# A nanobody against pantetheine-phosphate adenylyltransferase, one mutant at a time

Our target is pantetheine-phosphate adenylyltransferase from the bacterium *Massilicoli timonensis*, an enzyme of coenzyme A biosynthesis. The sequence shown may be one domain of it.

Target sequence: MIVYPGTFDPITKGHMELIARAAAQFQEVVVLVMENPAKTCLFSVEERIEMIDHAISGFPNVRVTSGSGLAVQAVQQLGATMMLRGLRSAADFALEETLARNNAHLAPQVETIWMLANAETAFISSSAVKEVLHCGGKIDGYVDAHVKAKLLEKNAHQRI

The site combines a helix, carrying V45, E46, I49, E50, D53 and H54, with neighbouring strands that contribute E28 and the run from R63 to G67. Loop residues Q27, E35, P60, N61 and S68 fill in the edges. It is a mixed surface: a greasy spot at I49, several acidic side chains, and a strand offering backbone for hydrogen bonds.

The binder is a nanobody, numbered sequentially along the chain rather than by an antibody scheme.

Starting binder sequence: QVQLQESGGGLVQAGGSLRLSCAASGNLDRIYAMGWYRQAPGKEREFVASIVFFGRTKYADSVKGRFTISRDNAKNTVYLQMNSLKPEDTAVYYCAVSRTVNLRRASYVDYWGQGTQVTVSS

Computed backbone of the complex, before any changes:
Amino acid sequence: MIVYPGTFDPITKGHMELIARAAAQFQEVVVLVMENPAKTCLFSVEERIEMIDHAISGFPNVRVTSGSGLAVQAVQQLGATMMLRGLRSAADFALEETLARNNAHLAPQVETIWMLANAETAFISSSAVKEVLHCGGKIDGYVDAHVKAKLLEKNAHQRI
Amino acid sequence: QVQLQESGGGLVQAGGSLRLSCAASGNLDRIYAMGWYRQAPGKEREFVASIVFFGRTKYADSVKGRFTISRDNAKNTVYLQMNSLKPEDTAVYYCAVSRTVNLRRASYVDYWGQGTQVTVSS
């Protein structure tokens, strides 16, 4: 079992590329939506879980849940010893190295596993999707059709 | 930390109906799916039906069209309406809940009820 923690606000094609590769290599993948009450997210935890559930429907060994507090502790609570992180660039590695060393101190039995993003999806992030949508750009290359519909619905209502 | 209380089981003639209830209490934080499994004598526990917090339902093929799952969010209660009952539906029925939206695997169940007996006479 490997756990992939993140905000997923929303889930993107970049995330799904990593999930698909992890599902091919590991017996079970748990997508872990992290709750952060201090952070303003576009979608609720429940909305993010629904979008991920839809996106993973083709992967019988992938499931989604939520957790709070420190990601490495939530990984332990799931009974896992492996945590997946994506790397899109060398700058990501510098930041992820520091995070992994702190996590190893806090939870020595949880190993951080890095997966390098494919070049074709490395530019994709949830922030990029939201910025492109805000500026009136097309988001079809960033998210699946279900997530696109949710983003357009949210944007049309202009929720605060 | 979650307690599940089933009710509504019993003896019924073939072709009859029963309605099972399961009330959840305790720490219900992040309970995303509720549903039912059943176990006939000498068989493994099998999936019957599930409902998730955003309304999606799933059914085992053997019960599809005869059973209906529903949820009362205000009461944290899940219901299984069982119509057109057959002797093959005889089993102990277990309420199940999960912190995932997938109940199709018994290993994903976080809490089980004590079970309620359903007996369908021919």

In the starting model, CDR1 places R30 and Y32 at S66, and Y32 also reaches I49. From CDR2, F53 covers E46 and I49, F54 lies against E50 and D53, and R56 forms a salt bridge with D53. CDR3 runs along the strand and reaches P60 and E28. Both the structures and the changes in binding come from computation, not from experiment.

Each mutant is compared with the parent, the best design so far.

## 1. T to S at position 100

This change is in CDR3, and predicted affinity stays about the same, so the parent is kept. The parent's T100 packs against the target's R63 and V64. S100 only grazes those two and T65. Serine is the smaller side chain, and the light contact it gives up seems to matter little here.

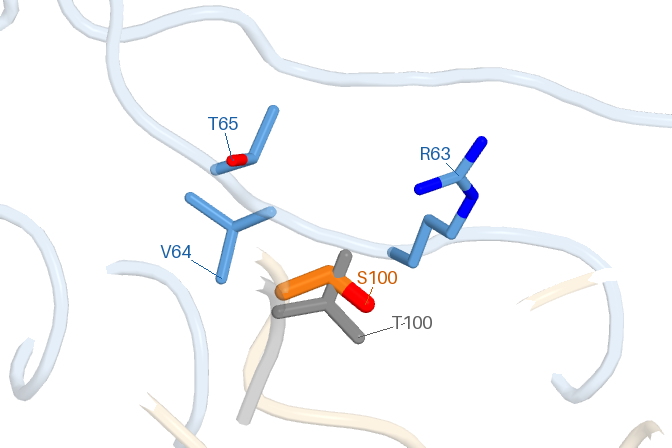
Close-up of T100S, with the old side chain gray, the new one orange and target residues R63, V64 and T65 blue. Here and below, any dashes link polar atoms that lie close in one sampled model; only those that persist from model to model count as bonds in the text.

## 2. R to I at position 105

Also in CDR3, this change is expected to reduce affinity, and the parent stands. The side chain of R105 hydrogen-bonds to the backbone of the target's P60, whereas I105 has no lasting contact with the target. T100 also loses its packing on V64. A likely reason is that isoleucine's nonpolar side chain cannot make the hydrogen bond.

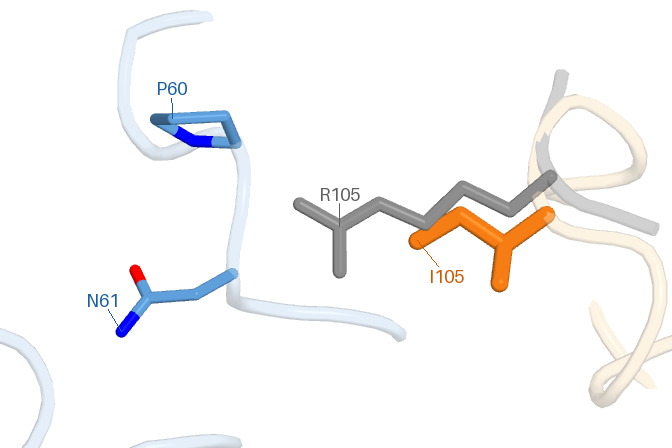
Close-up of R105I, with target residues P60 and N61.

## 3. Y to W at position 32

Here the change is in CDR1. Predicted affinity is far lower, and the parent remains. Y32 packs on the target's I49 and S66 and hydrogen-bonds to S66. For W32 the model offers no placement we can trust, so the contacts cannot explain the drop. Tryptophan's greater bulk may be poorly accommodated, but that is only a guess.

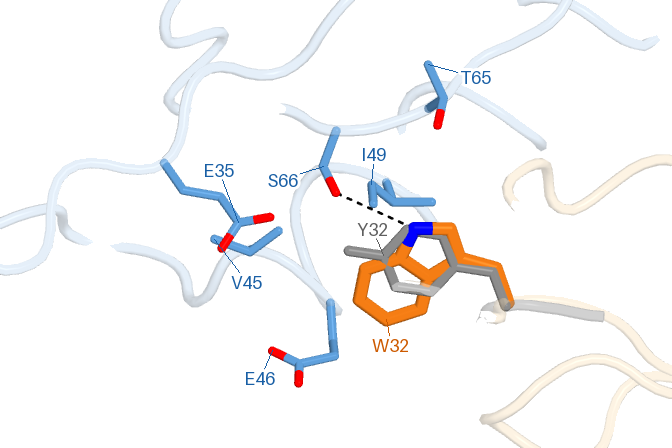
Close-up of Y32W, with target residues E35, V45, E46, I49, T65 and S66.

## 4. R to Q at position 99

Back in CDR3, this mutant shows no real shift in predicted affinity, and the parent stays. R99 hydrogen-bonds to the target's T65 through its own backbone, and Q99 does the same. Because the side chain is not part of that bond, it makes sense that swapping it changes little.

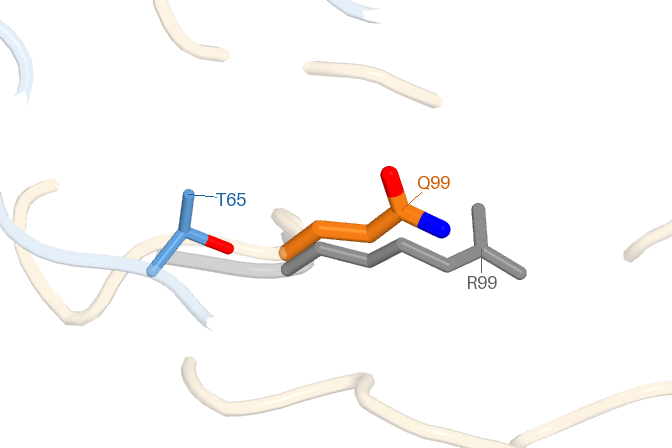
Close-up of R99Q, with target residue T65.

## 5. V to T at position 101

This CDR3 change is expected to enhance affinity by a large margin, and T101 is carried forward into a new parent. V101 simply packs on the target's D53. T101 keeps that packing, adds a hydrogen bond to D53, touches V64 and pairs with it backbone to backbone. Y32 now also packs on T65. Threonine is close to valine in size but has a hydroxyl, which probably suits the acidic D53 better than a purely greasy side chain.

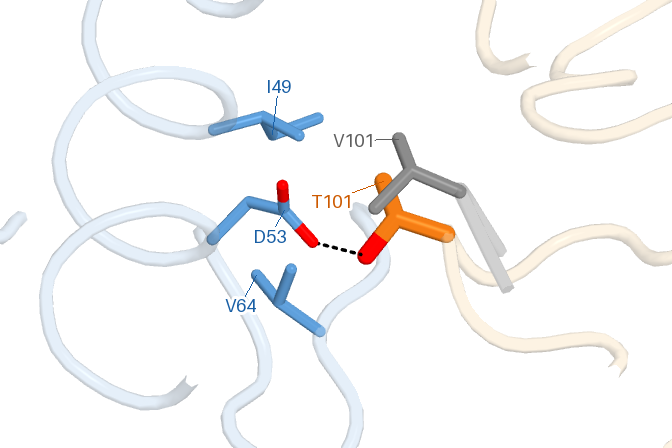
Close-up of V101T, with target residues I49, D53 and V64.

## 6. F to H at 54, T to W at 100, R to Y at 105

One change falls in CDR2 and two in CDR3. Together they leave predicted affinity far lower, so none is kept. In the parent, F54 packs on the target's E50 and D53, T100 on R63 and T65, and R105 on N61. None of the three replacements is placed reliably. The model therefore gives no contact-level explanation, and the blame cannot be divided among them.

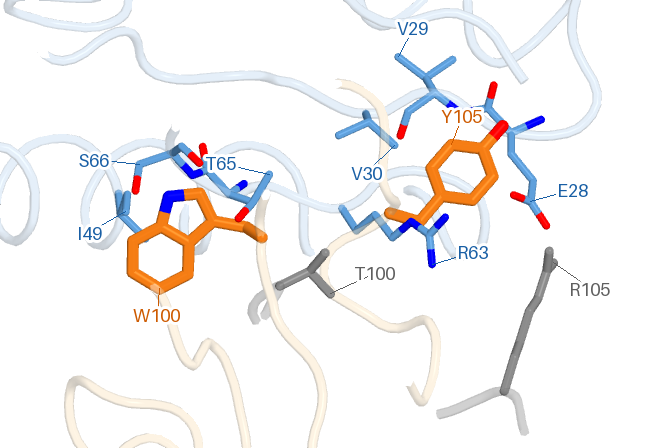
Close-up of T100W and R105Y laid onto the earlier design's pose, with target residues E28, V29, V30, I49, R63, T65 and S66.

## 7. N to S at position 102

With this CDR3 change, predicted affinity is higher, and S102 joins T101 in the parent. N102 has only faint contact with the target's P60, V62 and R63, while S102 packs on R63. Nearby, R104 now packs on P60 and hydrogen-bonds to its backbone, and R105 trades its packing on N61 for a salt bridge with E28. The smaller serine may let the loop settle closer, though the model shows only the result.

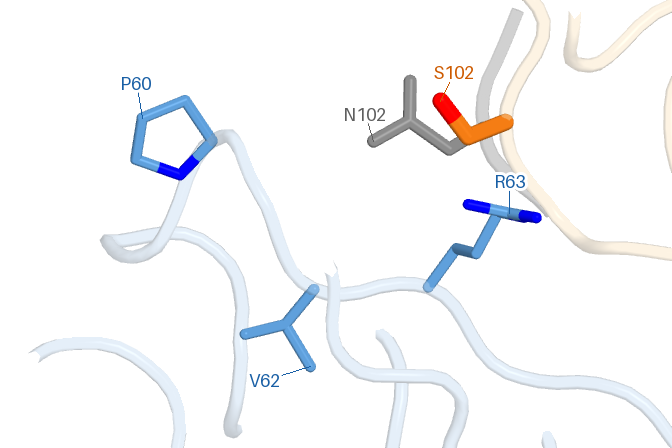
Close-up of N102S, with target residues P60, V62 and R63.

## 8. R to L at position 99

Position 99 returns, this time with a greasy side chain. Predicted affinity holds level, and the parent is unchanged. L99 keeps the bond from its own backbone to the target's T65, although R30 loses a hydrogen bond to S68. As with glutamine, the likely reason is that the backbone does the work here.

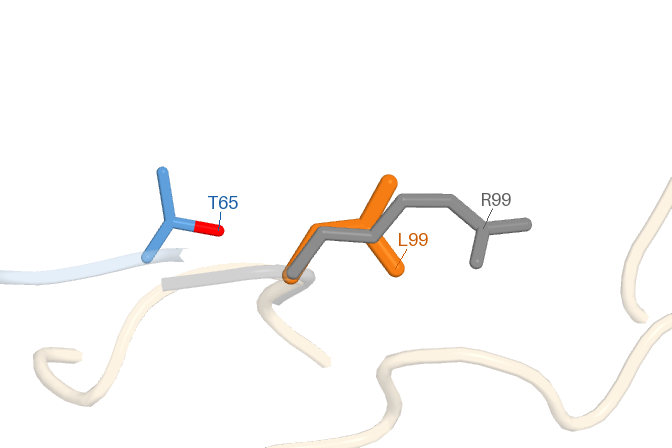
Close-up of R99L, with target residue T65.

## 9. T to V at position 101

This mutant puts the original valine back in the current parent, and it is expected to reduce affinity severely. T101 stays. V101 still packs on the target's D53 and V64 and still pairs with V64 through the backbone. What disappears is the threonine side chain's hydrogen bonding to D53 and to the backbone of V64. Contacts by R30, Y32 and S102 are lost too. Seen from both directions, the hydroxyl looks valuable.

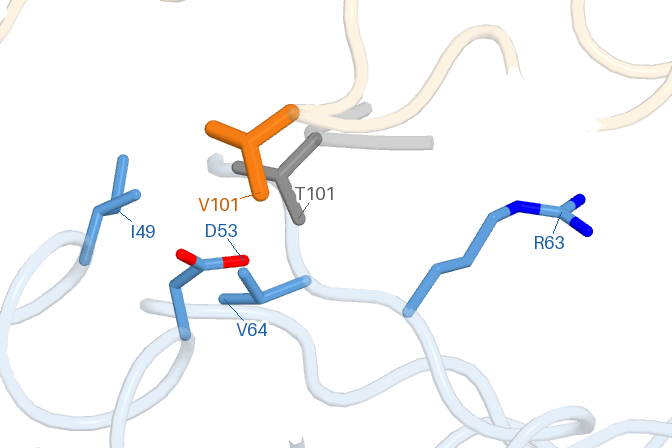
Close-up of T101V, with target residues I49, D53, R63 and V64.

## 10. T to G at position 100

Glycine removes the side chain altogether at this CDR3 position. Predicted affinity is lower, and the parent is retained. T100 packs on the target's R63 and T65, while G100 scarcely meets the strand. R30 loses a bond to S66, S102 its packing on R63, and R105 its salt bridge with E28. Serine was tolerated in the earlier parent, so a small side chain may be enough where none is not.

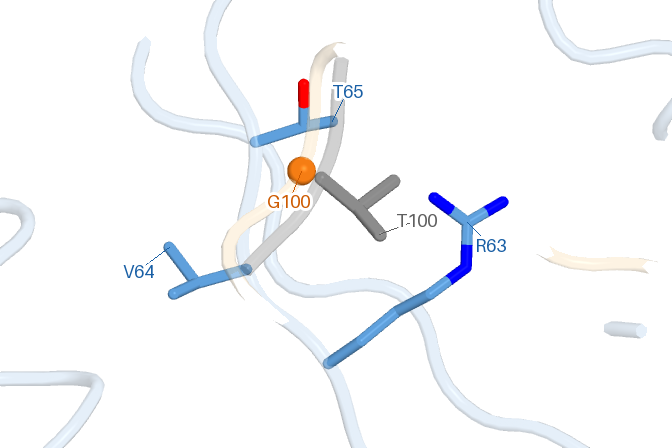
Close-up of T100G, with target residues R63, V64 and T65.

## 11. Y to S at position 108

Near the end of CDR3, this change is expected to reduce affinity, and Y108 stays. The tyrosine hydrogen-bonds to the target's E28 and packs on E28 and R63. S108 keeps only the packing on R63. S107 and R105 pick up new bonds, to E28 and to the backbone of Q27, but R30 and R104 each lose one. The likely cost is the broad aromatic surface, which serine cannot replace.

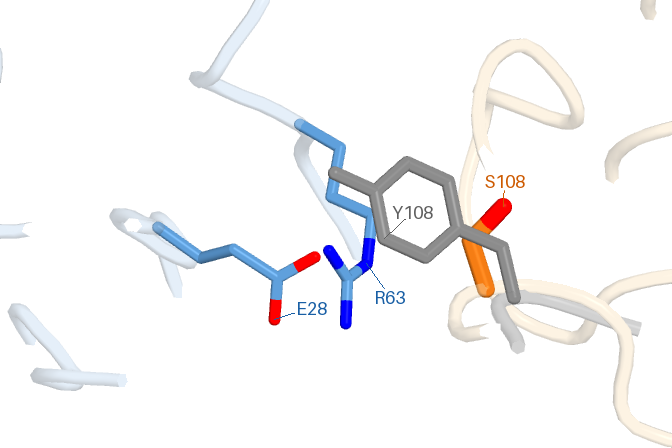
Close-up of Y108S, with target residues E28 and R63.

## 12. F to M at position 54

In CDR2, methionine takes the place of phenylalanine. Predicted affinity is lower, and the parent stands. F54 packs on both E50 and D53 of the target, but M54 reaches only E50. Y108 also loses its bond to E28. Methionine is greasy but not aromatic, so the flat ring may be what this spot uses.

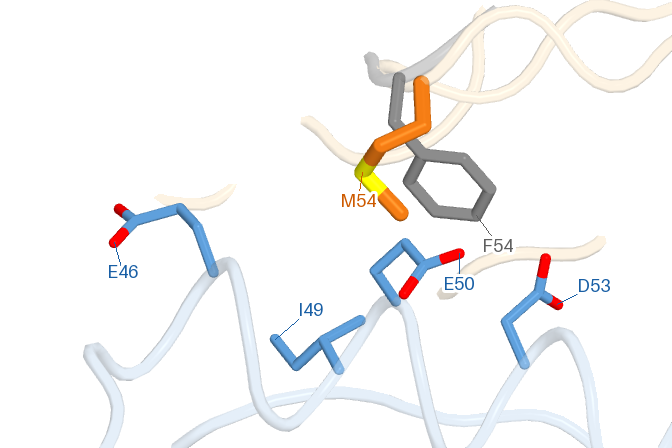
Close-up of F54M, with target residues E46, I49, E50 and D53.

## 13. R to Q at 30, Y to F at 32, R to S at 99

Two changes in CDR1 and one in CDR3 combine in a mutant whose predicted affinity is far lower. None is carried forward. R30 has a salt bridge with the target's E35 and hydrogen bonds around S66 and S68; Q30 merely skims the surface. F32 still packs on I49 and T65 but loses the hydrogen bond to S66. S99 keeps its backbone bond to T65. Losing a charge and a hydroxyl plausibly hurts, but the two cannot be separated here.

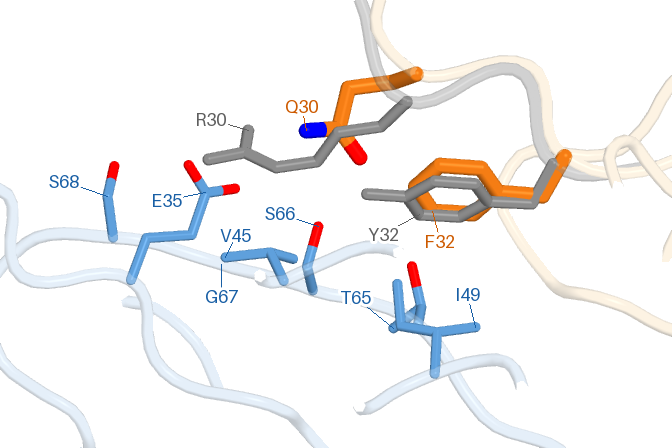
Close-up of Y32F and R30Q, with target residues E35, V45, I49, T65, S66, G67 and S68.

## 14. V to L at 52, R to V at 104, Y to W at 108

One CDR2 change and two in CDR3 arrive together. Predicted affinity is higher, and all three enter the parent. L52 just brushes the target's D53, where V52 had no lasting contact. V104 gives up R104's contacts with P60. W108 keeps the hydrogen bond to E28 and the packing on E28 and R63, and adds packing on N61. The larger aromatic ring is a plausible contributor, but the credit belongs to the set.

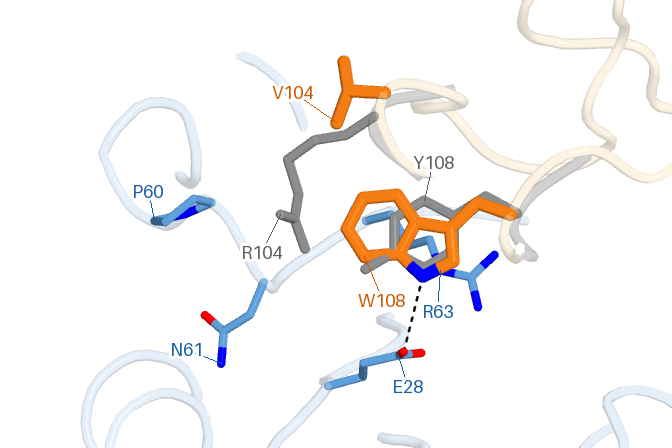
Close-up of Y108W and R104V, with target residues E28, P60, N61 and R63.

## 15. L to T at 28, L to V at 52, F to Y at 54

These changes lie in CDR1 and CDR2. Predicted affinity is on a par with the parent, which is kept. T28, like L28, has no lasting contact, and V52 grazes the target's D53 just as L52 does. Y54 holds the packing on E50 and D53 and adds a hydrogen bond to D53, while R30 loses contacts with S66. Those shifts may offset each other.

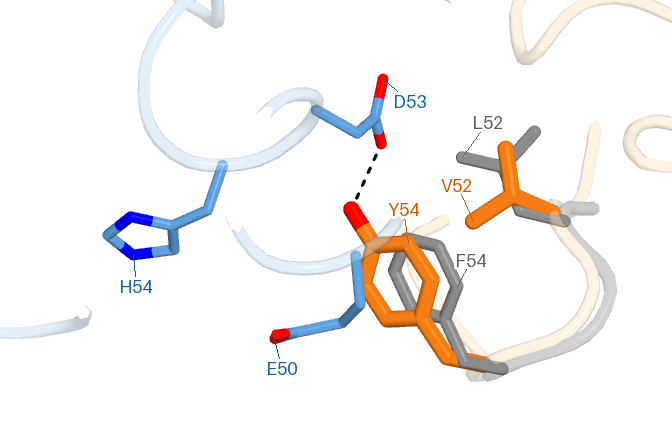
Close-up of F54Y and L52V, with target residues E50, D53 and H54.

## The best design

The best design is the parent from mutant 14, carrying V52L, V101T, N102S, R104V and Y108W. Its predicted affinity is far higher than that of the starting binder, and its interface is modelled with confidence.

Final binder sequence: QVQLQESGGGLVQAGGSLRLSCAASGNLDRIYAMGWYRQAPGKEREFVASILFFGRTKYADSVKGRFTISRDNAKNTVYLQMNSLKPEDTAVYYCAVSRTTSLVRASWVDYWGQGTQVTVSS

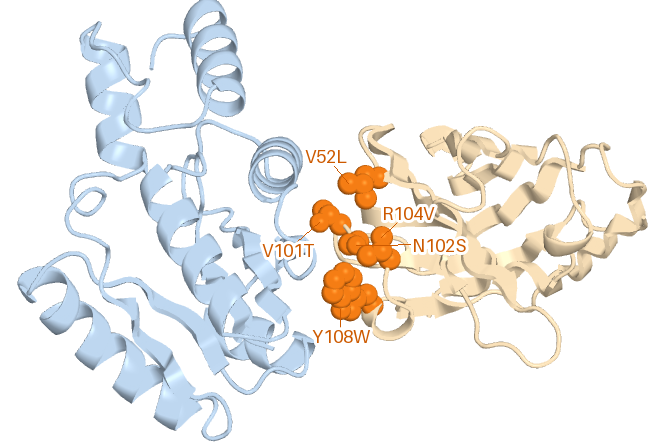
The whole final complex, with the target pale blue, the binder pale orange and the side chains that differ from the start shown as orange spheres.

## What this target wants from a binder

The predictions favor a small side chain with a hydroxyl at 101, facing D53 and V64; this is the best-supported lesson, since the change was modelled in both directions. At 108 they favor a large aromatic that can also bond to E28. Tyrosine beats serine, while tryptophan's advantage rests on a combined mutant.

At 54 an aromatic ring over E50 and D53 looks preferable to methionine, with tyrosine apparently acceptable. At 32, tyrosine is the safest choice beside I49 and S66: tryptophan fares badly, and phenylalanine was seen only in a poor combination. That same combination hints that the positive charge of R30 near E35 is worth keeping.

Position 100 seems to need a modest side chain, not glycine. Position 102 favors serine over asparagine. Position 105 favors arginine over isoleucine, in keeping with the acidic E28 nearby. Position 99 is permissive, because its backbone makes the contact. F53 and R56 were never varied, so their packing on E46 and I49 and salt bridge with D53 remain reasonable but untested features.